# Fitting a helical minibinder to a HicB family antitoxin

How does a small protein grip a surface where greasy side chains lie among charges and backbone groups that all need partners? That is the problem posed by this site on the HicB family antitoxin of a Rhodocyclales toxin-antitoxin system. Its strands offer aromatic and aliphatic surface, the neighbouring loops carry acidic groups, and a helix borders one side.

Target sequence: MSNELEHRGYKGSVEYNSEDRILFGKVLFIDSLLMYHGATVDEIEAAFRETVDSYLQHCEATGKQPNKPYSGSFNVRVGAERHRAAAQLAYRKGCSLNEVVCQALDGCLANEAPETAEDPCVDAPHASTPAEYRPLRREVA

Starting binder: SREELREKIFKLFRKYYREFKKSKNKEALKEELKKEVEALLRKYGEDDEDIIFYFYFFLERLN

Modelled complex:
Amino acid sequence: MSNELEHRGYKGSVEYNSEDRILFGKVLFIDSLLMYHGATVDEIEAAFRETVDSYLQHCEATGKQPNKPYSGSFNVRVGAERHRAAAQLAYRKGCSLNEVVCQALDGCLANEAPETAEDPCVDAPHASTPAEYRPLRREVA
Amino acid sequence: SREELREKIFKLFRKYYREFKKSKNKEALKEELKKEVEALLRKYGEDDEDIIFYFYFFLERLN
Repeated sequence: MSNELEHRGYKGSVEYNSEDRILFGKVLFIDSLLMYHGATVDEIEAAFRETVDSYLQHCEATGKQPNKPYSGSFNVRVGAERHRAAAQLAYRKGCSLNEVVCQALDGCLANEAPETAEDPCVDAPHASTPAEYRPLRREVA
Repeated sequence: SREELREKIFKLFRKYYREFKKSKNKEALKEELKKEVEALLRKYGEDDEDIIFYFYFFLERLN
């Protein structure tokens, strides 16, 4: 499915431009823009590795923390209203704000997964049901 | 957003690549591209030394 390069835990894209007969790419899933290119498979693979190595060397030399893909940590701006509502929910549930965000992401990702064309909780009676009212069941609402 | 900015800069470079390959004055094109990237950064309200540093590092290797 994906056609990605990998080096030292970083992923990189490869995109072919047939008009100029060149390969372009960038390091994925990080905030920095690290680009590379090459005319052959060997060249772009080497360019990718060099780009990642240079990035890490620069971070070490300057004392900066390298941005890592798939670290489980990232920065978002969700707005004051969403922030307040999520914090209030975390308080009511006795869990961390981080846990609320993780649960929200799990829900969003389940909706986008191809093999989960529909969520399993549409009509499934599970032992733990967080929703107080469900459109498909009207037993307690 | 930062991802949208990154994508715009990437696409901007790809647009210039074809002209860069044809140009007899590659340094003028690099300067024009740098100005456009800096304008995008200002438009998005970003003061991002990382993007500038690594983009210029990449341009050095384009020759």

The structures and outcomes here are all computed, so they are forecasts of binding and not measurements. The binder meets the target with its first and third helices. Each trial changes the template, meaning the best design so far, and is compared with it.

## The strand face and its margins

What does R6H/F10W do in the binder's first helix? Predicted affinity is essentially unchanged. R6 hydrogen-bonds to the backbone of target V27, I30 and S32, whereas H6 only rests against target L33. F10 covers target F24, G25, K26 and M35, and the larger W10 keeps just F24 and M35. The contacts do not explain why these losses cost so little, and the template stays.

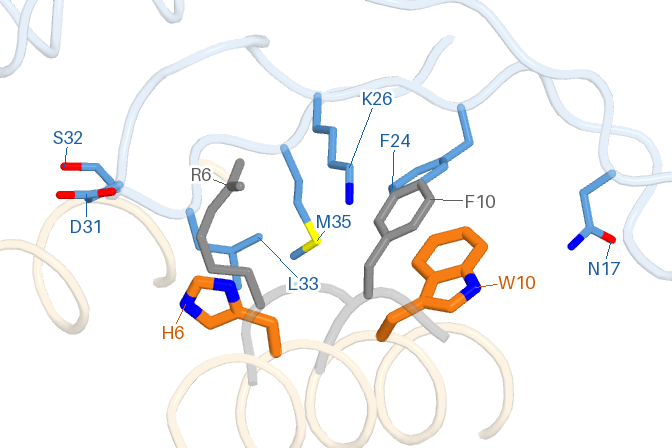
R6H/F10W near target F24, K26, D31, L33 and M35, with old side chains gray, new ones orange and target residues blue. Each close-up shows one of several predicted models, with close polar atoms joined by dashes; only those that persist from model to model count as bonds in the text.

How does the binder respond to F58Y/L62Q, in its third helix and the loop beyond? By the model, it is about as likely to bind as before. Y58 stays against target H37 but leaves M35 and Y36, while Q62 replaces leucine's nonpolar contact with H37 by a hydrogen bond. Polar gains may offset the lost packing, and neither change is kept.

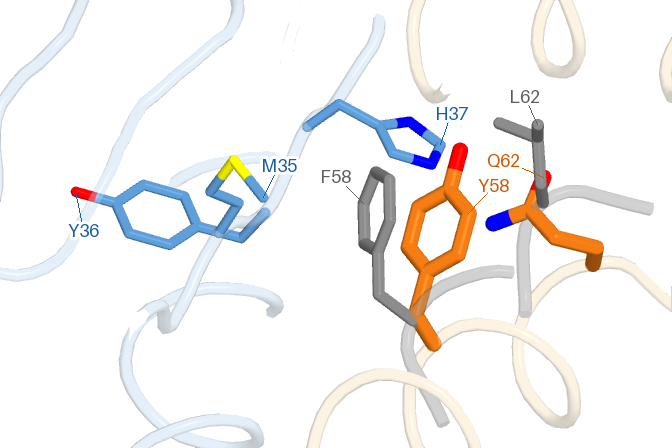
F58Y/L62Q beside target M35, Y36 and H37.

What happens with R14Y in the first helix? The predicted effect is neutral. Arginine's salt bridge to target E15 gives way to a ring lying against target N17 and F24. This looks like an even exchange of charge pairing for surface contact, and R14 remains.

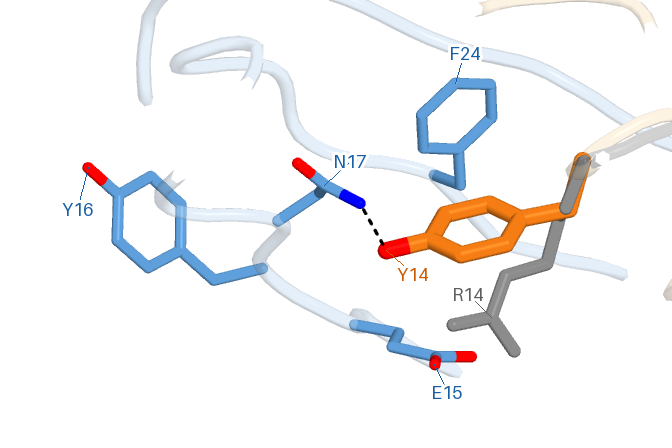
R14Y with target E15, N17 and F24.

Does moving a hydroxyl along the first helix, through F10Y/Y17F, make a difference? The variant matches the template in silico and is set aside. Y10 gains a hydrogen bond to target E15 and stays on M35, but loses F24, G25 and K26. F17 touches target D20, I22 and F24 just as tyrosine does, suggesting that the ring supplies those contacts.

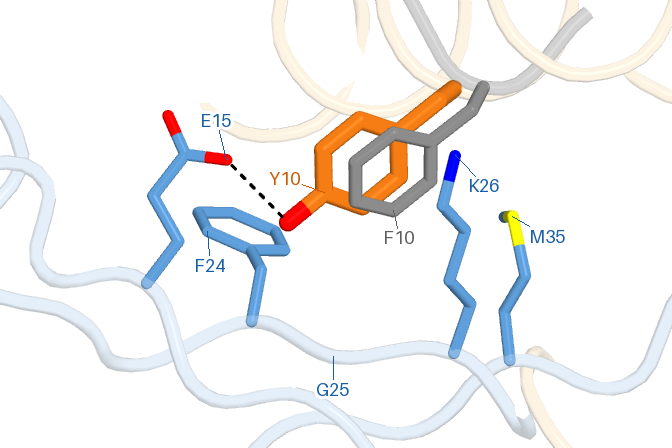
F10Y with target E15, F24, K26 and M35.

What about R14Q? Predicted affinity increases, and this design becomes the template. Q14 hydrogen-bonds to target E15 in place of the salt bridge and also lies against target F24, while binder K11 forms a new salt bridge to E15. Arginine offers a polar contact here and tyrosine offers packing. Glutamine may do better because it provides both and leaves room for the lysine.

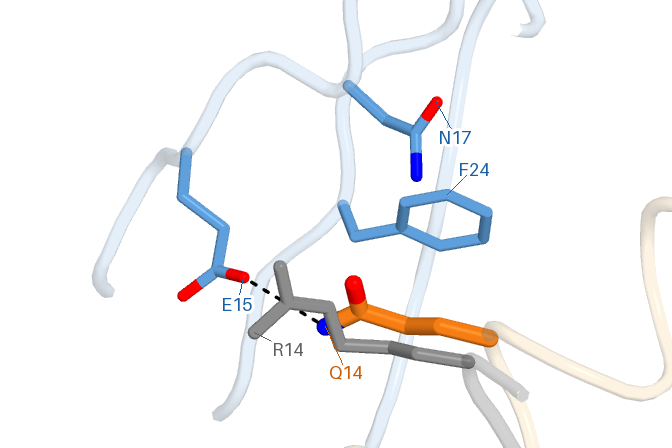
R14Q with target E15, N17 and F24.

## The target's central loop and bordering helix

How does R2K/L62N, with a change near each end of the binder, fare? It is expected to be a weaker binder and is dropped. R2 lies against target D31 and hydrogen-bonds to its backbone, but K2 finds no lasting partner despite having the same charge. N62 only grazes target H37, which leucine covers. Either loss could be responsible.

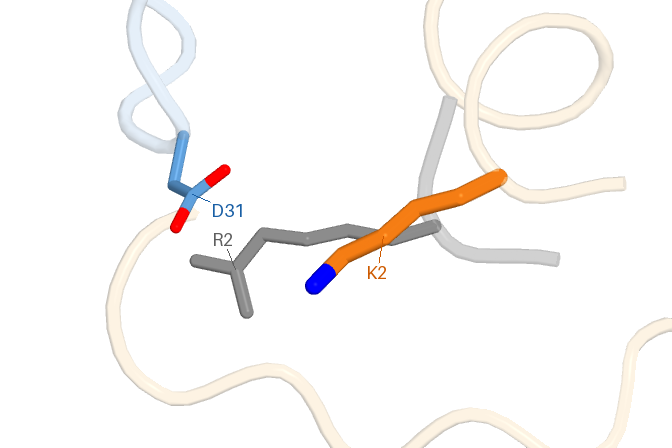
R2K beside target D31.

What follows from Y54N in the third helix? The predicted effect is negative, so tyrosine stays. Binder Y54 fits against target L34, Y55 and H58 and hydrogen-bonds to H58. Asparagine keeps L34 and bonds to the backbone of target M35, but no longer reaches those helix residues. Binder F55 also loses target M35. A small amide seems a poor substitute for a ring that spans loop and helix.

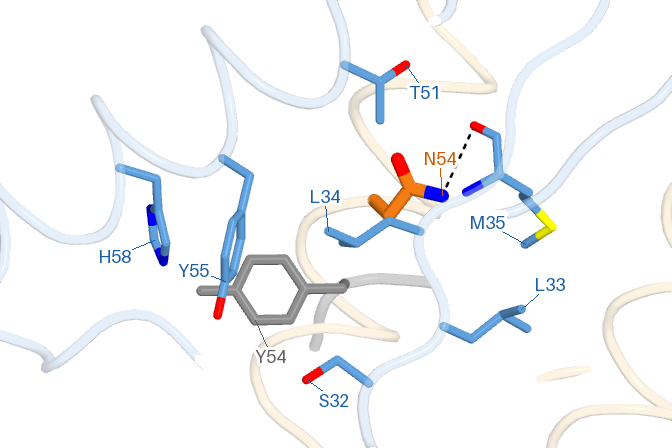
Y54N among target L34, M35, Y55 and H58.

And I9T/Y54F, which alters both binding helices? This pair underperforms in silico and is discarded. T9 still touches target L33, though with a smaller, more polar side chain. F54 keeps target L34, Y55 and H58 and adds target S54, but cannot make the hydrogen bond to H58. Both replacements for binder Y54 lose that bond, which hints that it matters, although I9T may share the blame.

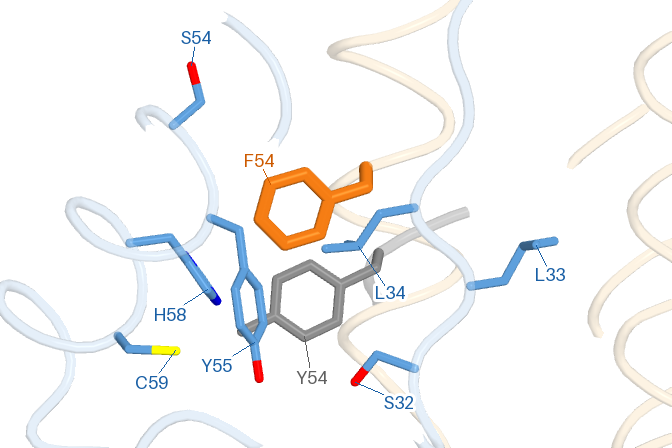
Y54F among target L34, S54, Y55 and H58.

What comes of R2Q/L62K at the binder's ends? By the model, it is less likely to bind, and the template holds. Q2 merely brushes target D31, without arginine's backbone hydrogen bond, and K62 makes no persistent contact with the target. Both ends loosen, as with R2K/L62N, so the two positions still cannot be judged separately.

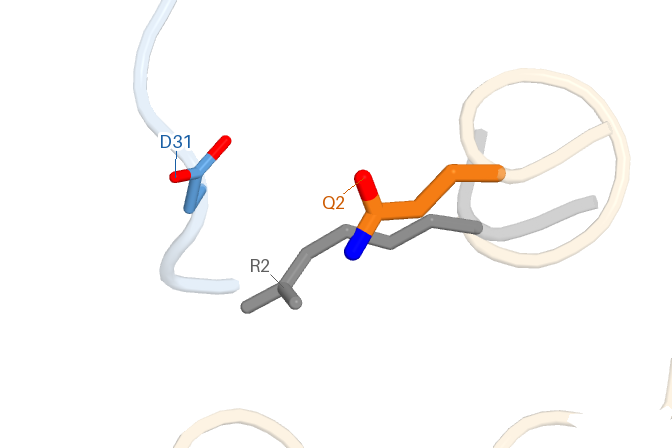
R2Q beside target D31.

How does the first helix take I9M? Predicted affinity decreases, so I9 is retained. Both side chains rest against target L33, and the contacts alone do not explain the drop. Possibly the branched, less flexible isoleucine fits this spot more snugly.

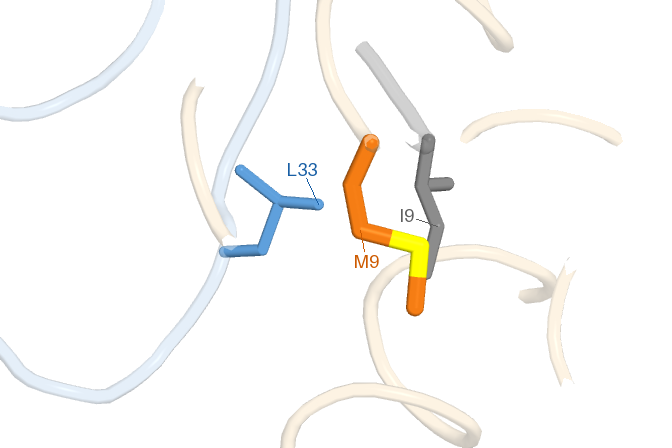
I9M beside target L33.

## The hydrophobic centre and its charged rim

What does F10Y do by itself, now that Q14 is present? Its predicted effect is negligible, and F10 stays. This time Y10 preserves contact with target F24, G25, K26 and M35, while adding hydrogen bonds to E15 and the G25 backbone. These bonds may only repay the cost of taking the hydroxyl out of water.

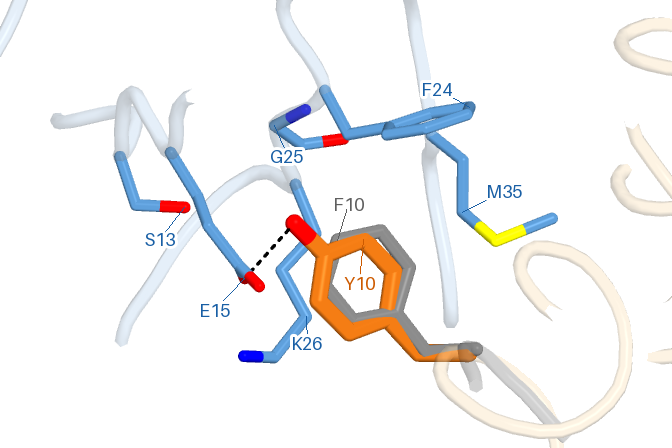
F10Y with target E15, F24, G25, K26 and M35.

Where does Y17F/F55I, one change in each binding helix, leave the design? It is expected to bind more weakly and is not carried forward. F17 keeps tyrosine's contacts with target I22, F24 and H37, but I55 loses the contact that binder F55 makes with target M35. Since Y17F is tolerated in the earlier pairing, the missing ring at binder position 55 is the likelier cause.

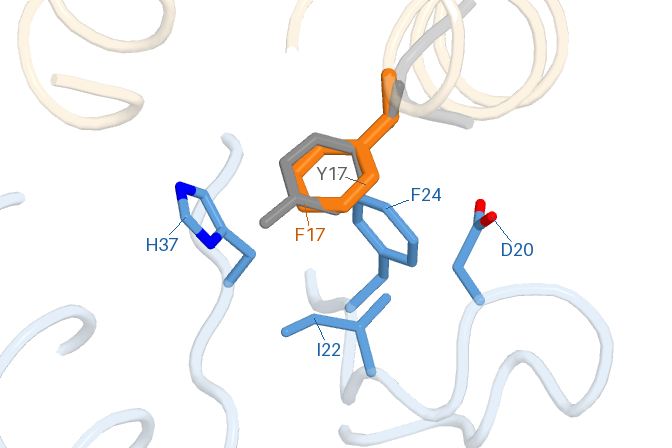
Y17F with target D20, I22, F24 and H37.

What results from altering two binder charges with R18E/D50A? The design performs about as well as the template in silico and does not replace it. E18 gives up salt bridges to target E19 and D20 and puts a negative charge beside D20. A50 loses the salt bridge to target K64 but still bonds to target S32, through its backbone. Binder I51 and F55 gain contacts with target L33, which may compensate. Salt bridges open to water may also be worth little.

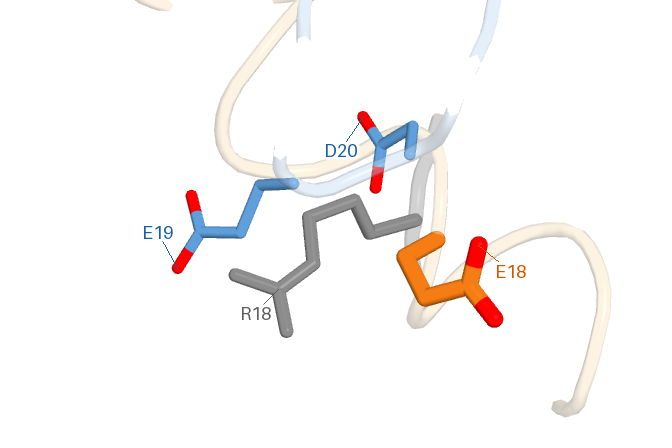
R18E near target E19 and D20.

What is the effect of R6Q/R61Q, which removes an arginine from each binding helix? Predicted affinity holds level, and the template is unchanged. Q6 removes a positive charge near target K26, retains backbone hydrogen bonds to target I30 and D31, loses the one to S32, and touches L33. R61 only skims target E50 and S54, so little is lost when Q61 makes no regular contact. Neither charge appears essential.

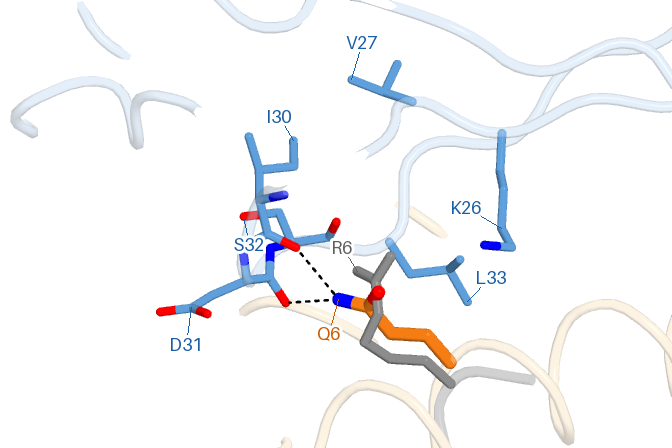
R6Q near target K26, I30, D31, S32 and L33.

How about F10Y/K11E, at adjacent positions in the first helix? The variant is less likely to bind, by the model, and is dropped. Y10 makes the same contacts as it does alone, while E11 loses lysine's salt bridge to target E15 and finds no other partner. Because F10Y alone is neutral on this template, the evidence points to K11E. An acid probably sits poorly near E15, and this salt bridge seems to count.

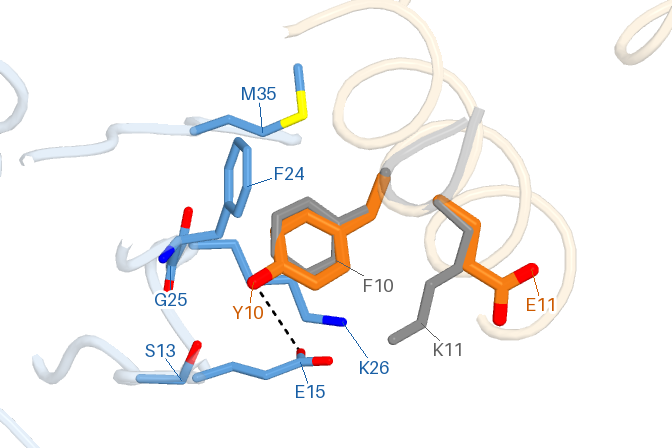
F10Y/K11E with target E15, F24, K26 and M35.

## Positions along the binder's helices and tail

What does Q14H/I51Y bring? Predicted affinity decreases sharply, and neither change is kept. In the template, Q14 engages target E15 and F24, and binder I51 lies at the fringe of target D31. The variant cannot be placed reliably on the target, so its contacts are unknown. Crowding by tyrosine or the loss of glutamine's interactions could be involved, but both are guesses.

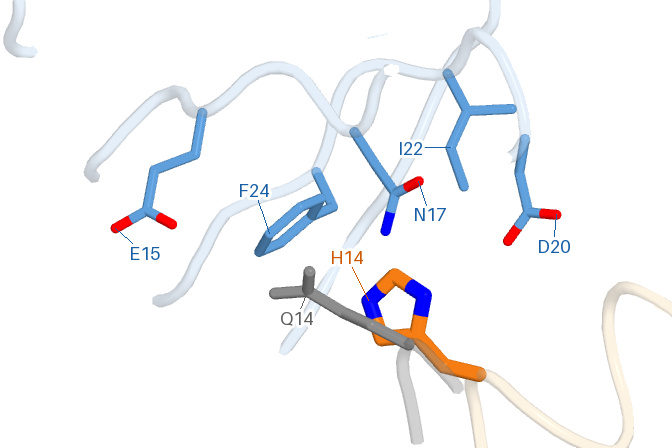
Q14H with target E15, N17 and F24.

What do two methionines, E4M/R6M, do in the first helix? The design outperforms the template in silico and takes its place. Binder position 4 has no consistent target contact before or after. M6 trades arginine's backbone hydrogen bonds for close contact with target D31, S32 and L33, and removes the positive charge near target K26. The histidine and glutamine variants also lose that charge without a gain, so a nonpolar fit along the loop is the more plausible benefit. An indirect contribution from E4M cannot be excluded.

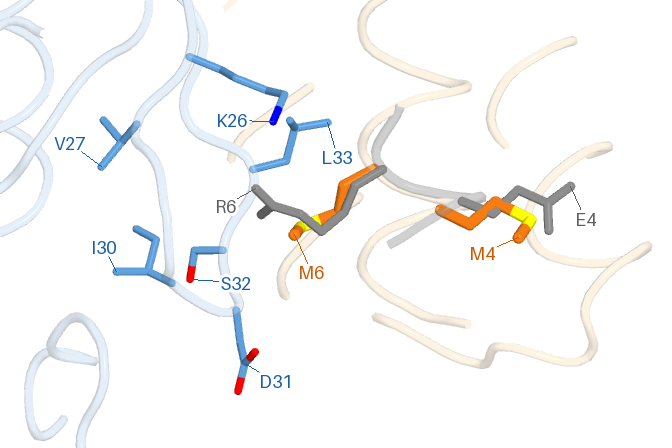
E4M/R6M, shown with target K26, D31, S32 and L33.

How does K8D/L62F, in the first helix and the tail, compare? It is expected to be a stronger binder, and both changes are kept. Neither K8 nor D8 holds a contact with the target. F62 lies against target H37 as leucine does, and may offer the histidine ring a broader, flatter face. Binder Y54 also regains its hydrogen bond to target H58, and binder I51 forms a backbone-to-backbone bond with target L33. The gain cannot be assigned to either change alone.

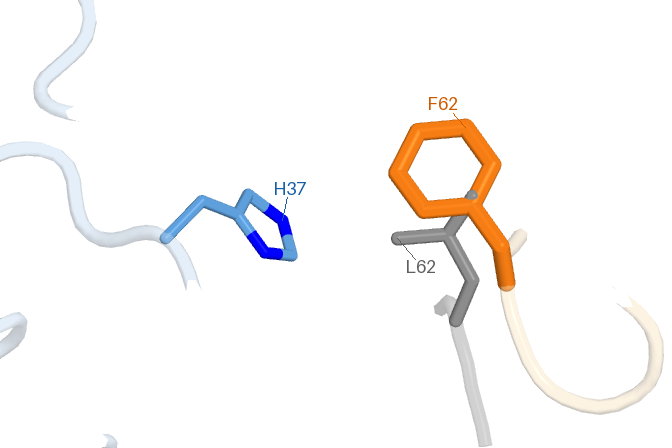
L62F beside target H37.

## The whole interface

The best design overall carries E4M/R6M/K8D/R14Q/L62F. Its predicted affinity is far higher than that of the starting binder, and its interface is modelled with confidence.

Final binder: SREMLMEDIFKLFQKYYREFKKSKNKEALKEELKKEVEALLRKYGEDDEDIIFYFYFFLERFN

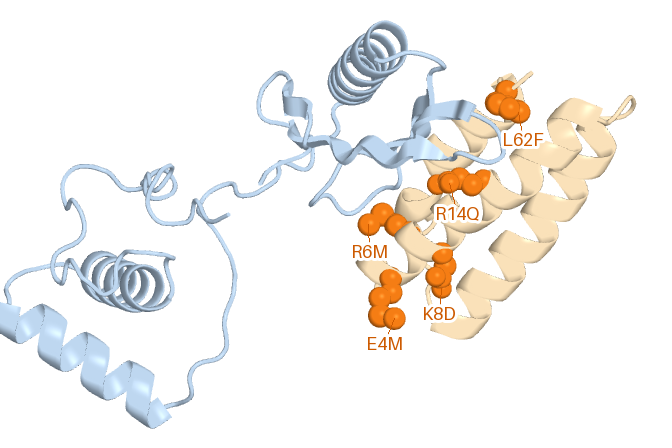
The final complex, with the target pale blue, the binder pale orange and side chains that differ from the start as orange spheres.

What does this target want from a binder? The predictions favor an aromatic core, with binder F10, F13, Y17, F55 and F58 covering target I22, F24, M35 and H37. Against the target loop around L33, they favor isoleucine at binder position 9 and, less certainly, methionine at 6. Tyrosine suits binder position 54, where it can both touch and hydrogen-bond to target H58. Near target E15, the preferred arrangement is glutamine at binder position 14 with lysine retained at 11. Evidence from paired changes also supports arginine at binder position 2 and phenylalanine at 62.

The predictions argue against an acid at binder position 11, against giving up the ring at 54 or probably 55, against changing R2 together with putting asparagine or lysine at 62, and most strongly against Q14H/I51Y. Adding a hydroxyl to the core brings no predicted gain, and the charges at binder positions 18, 50 and 61 appear negotiable.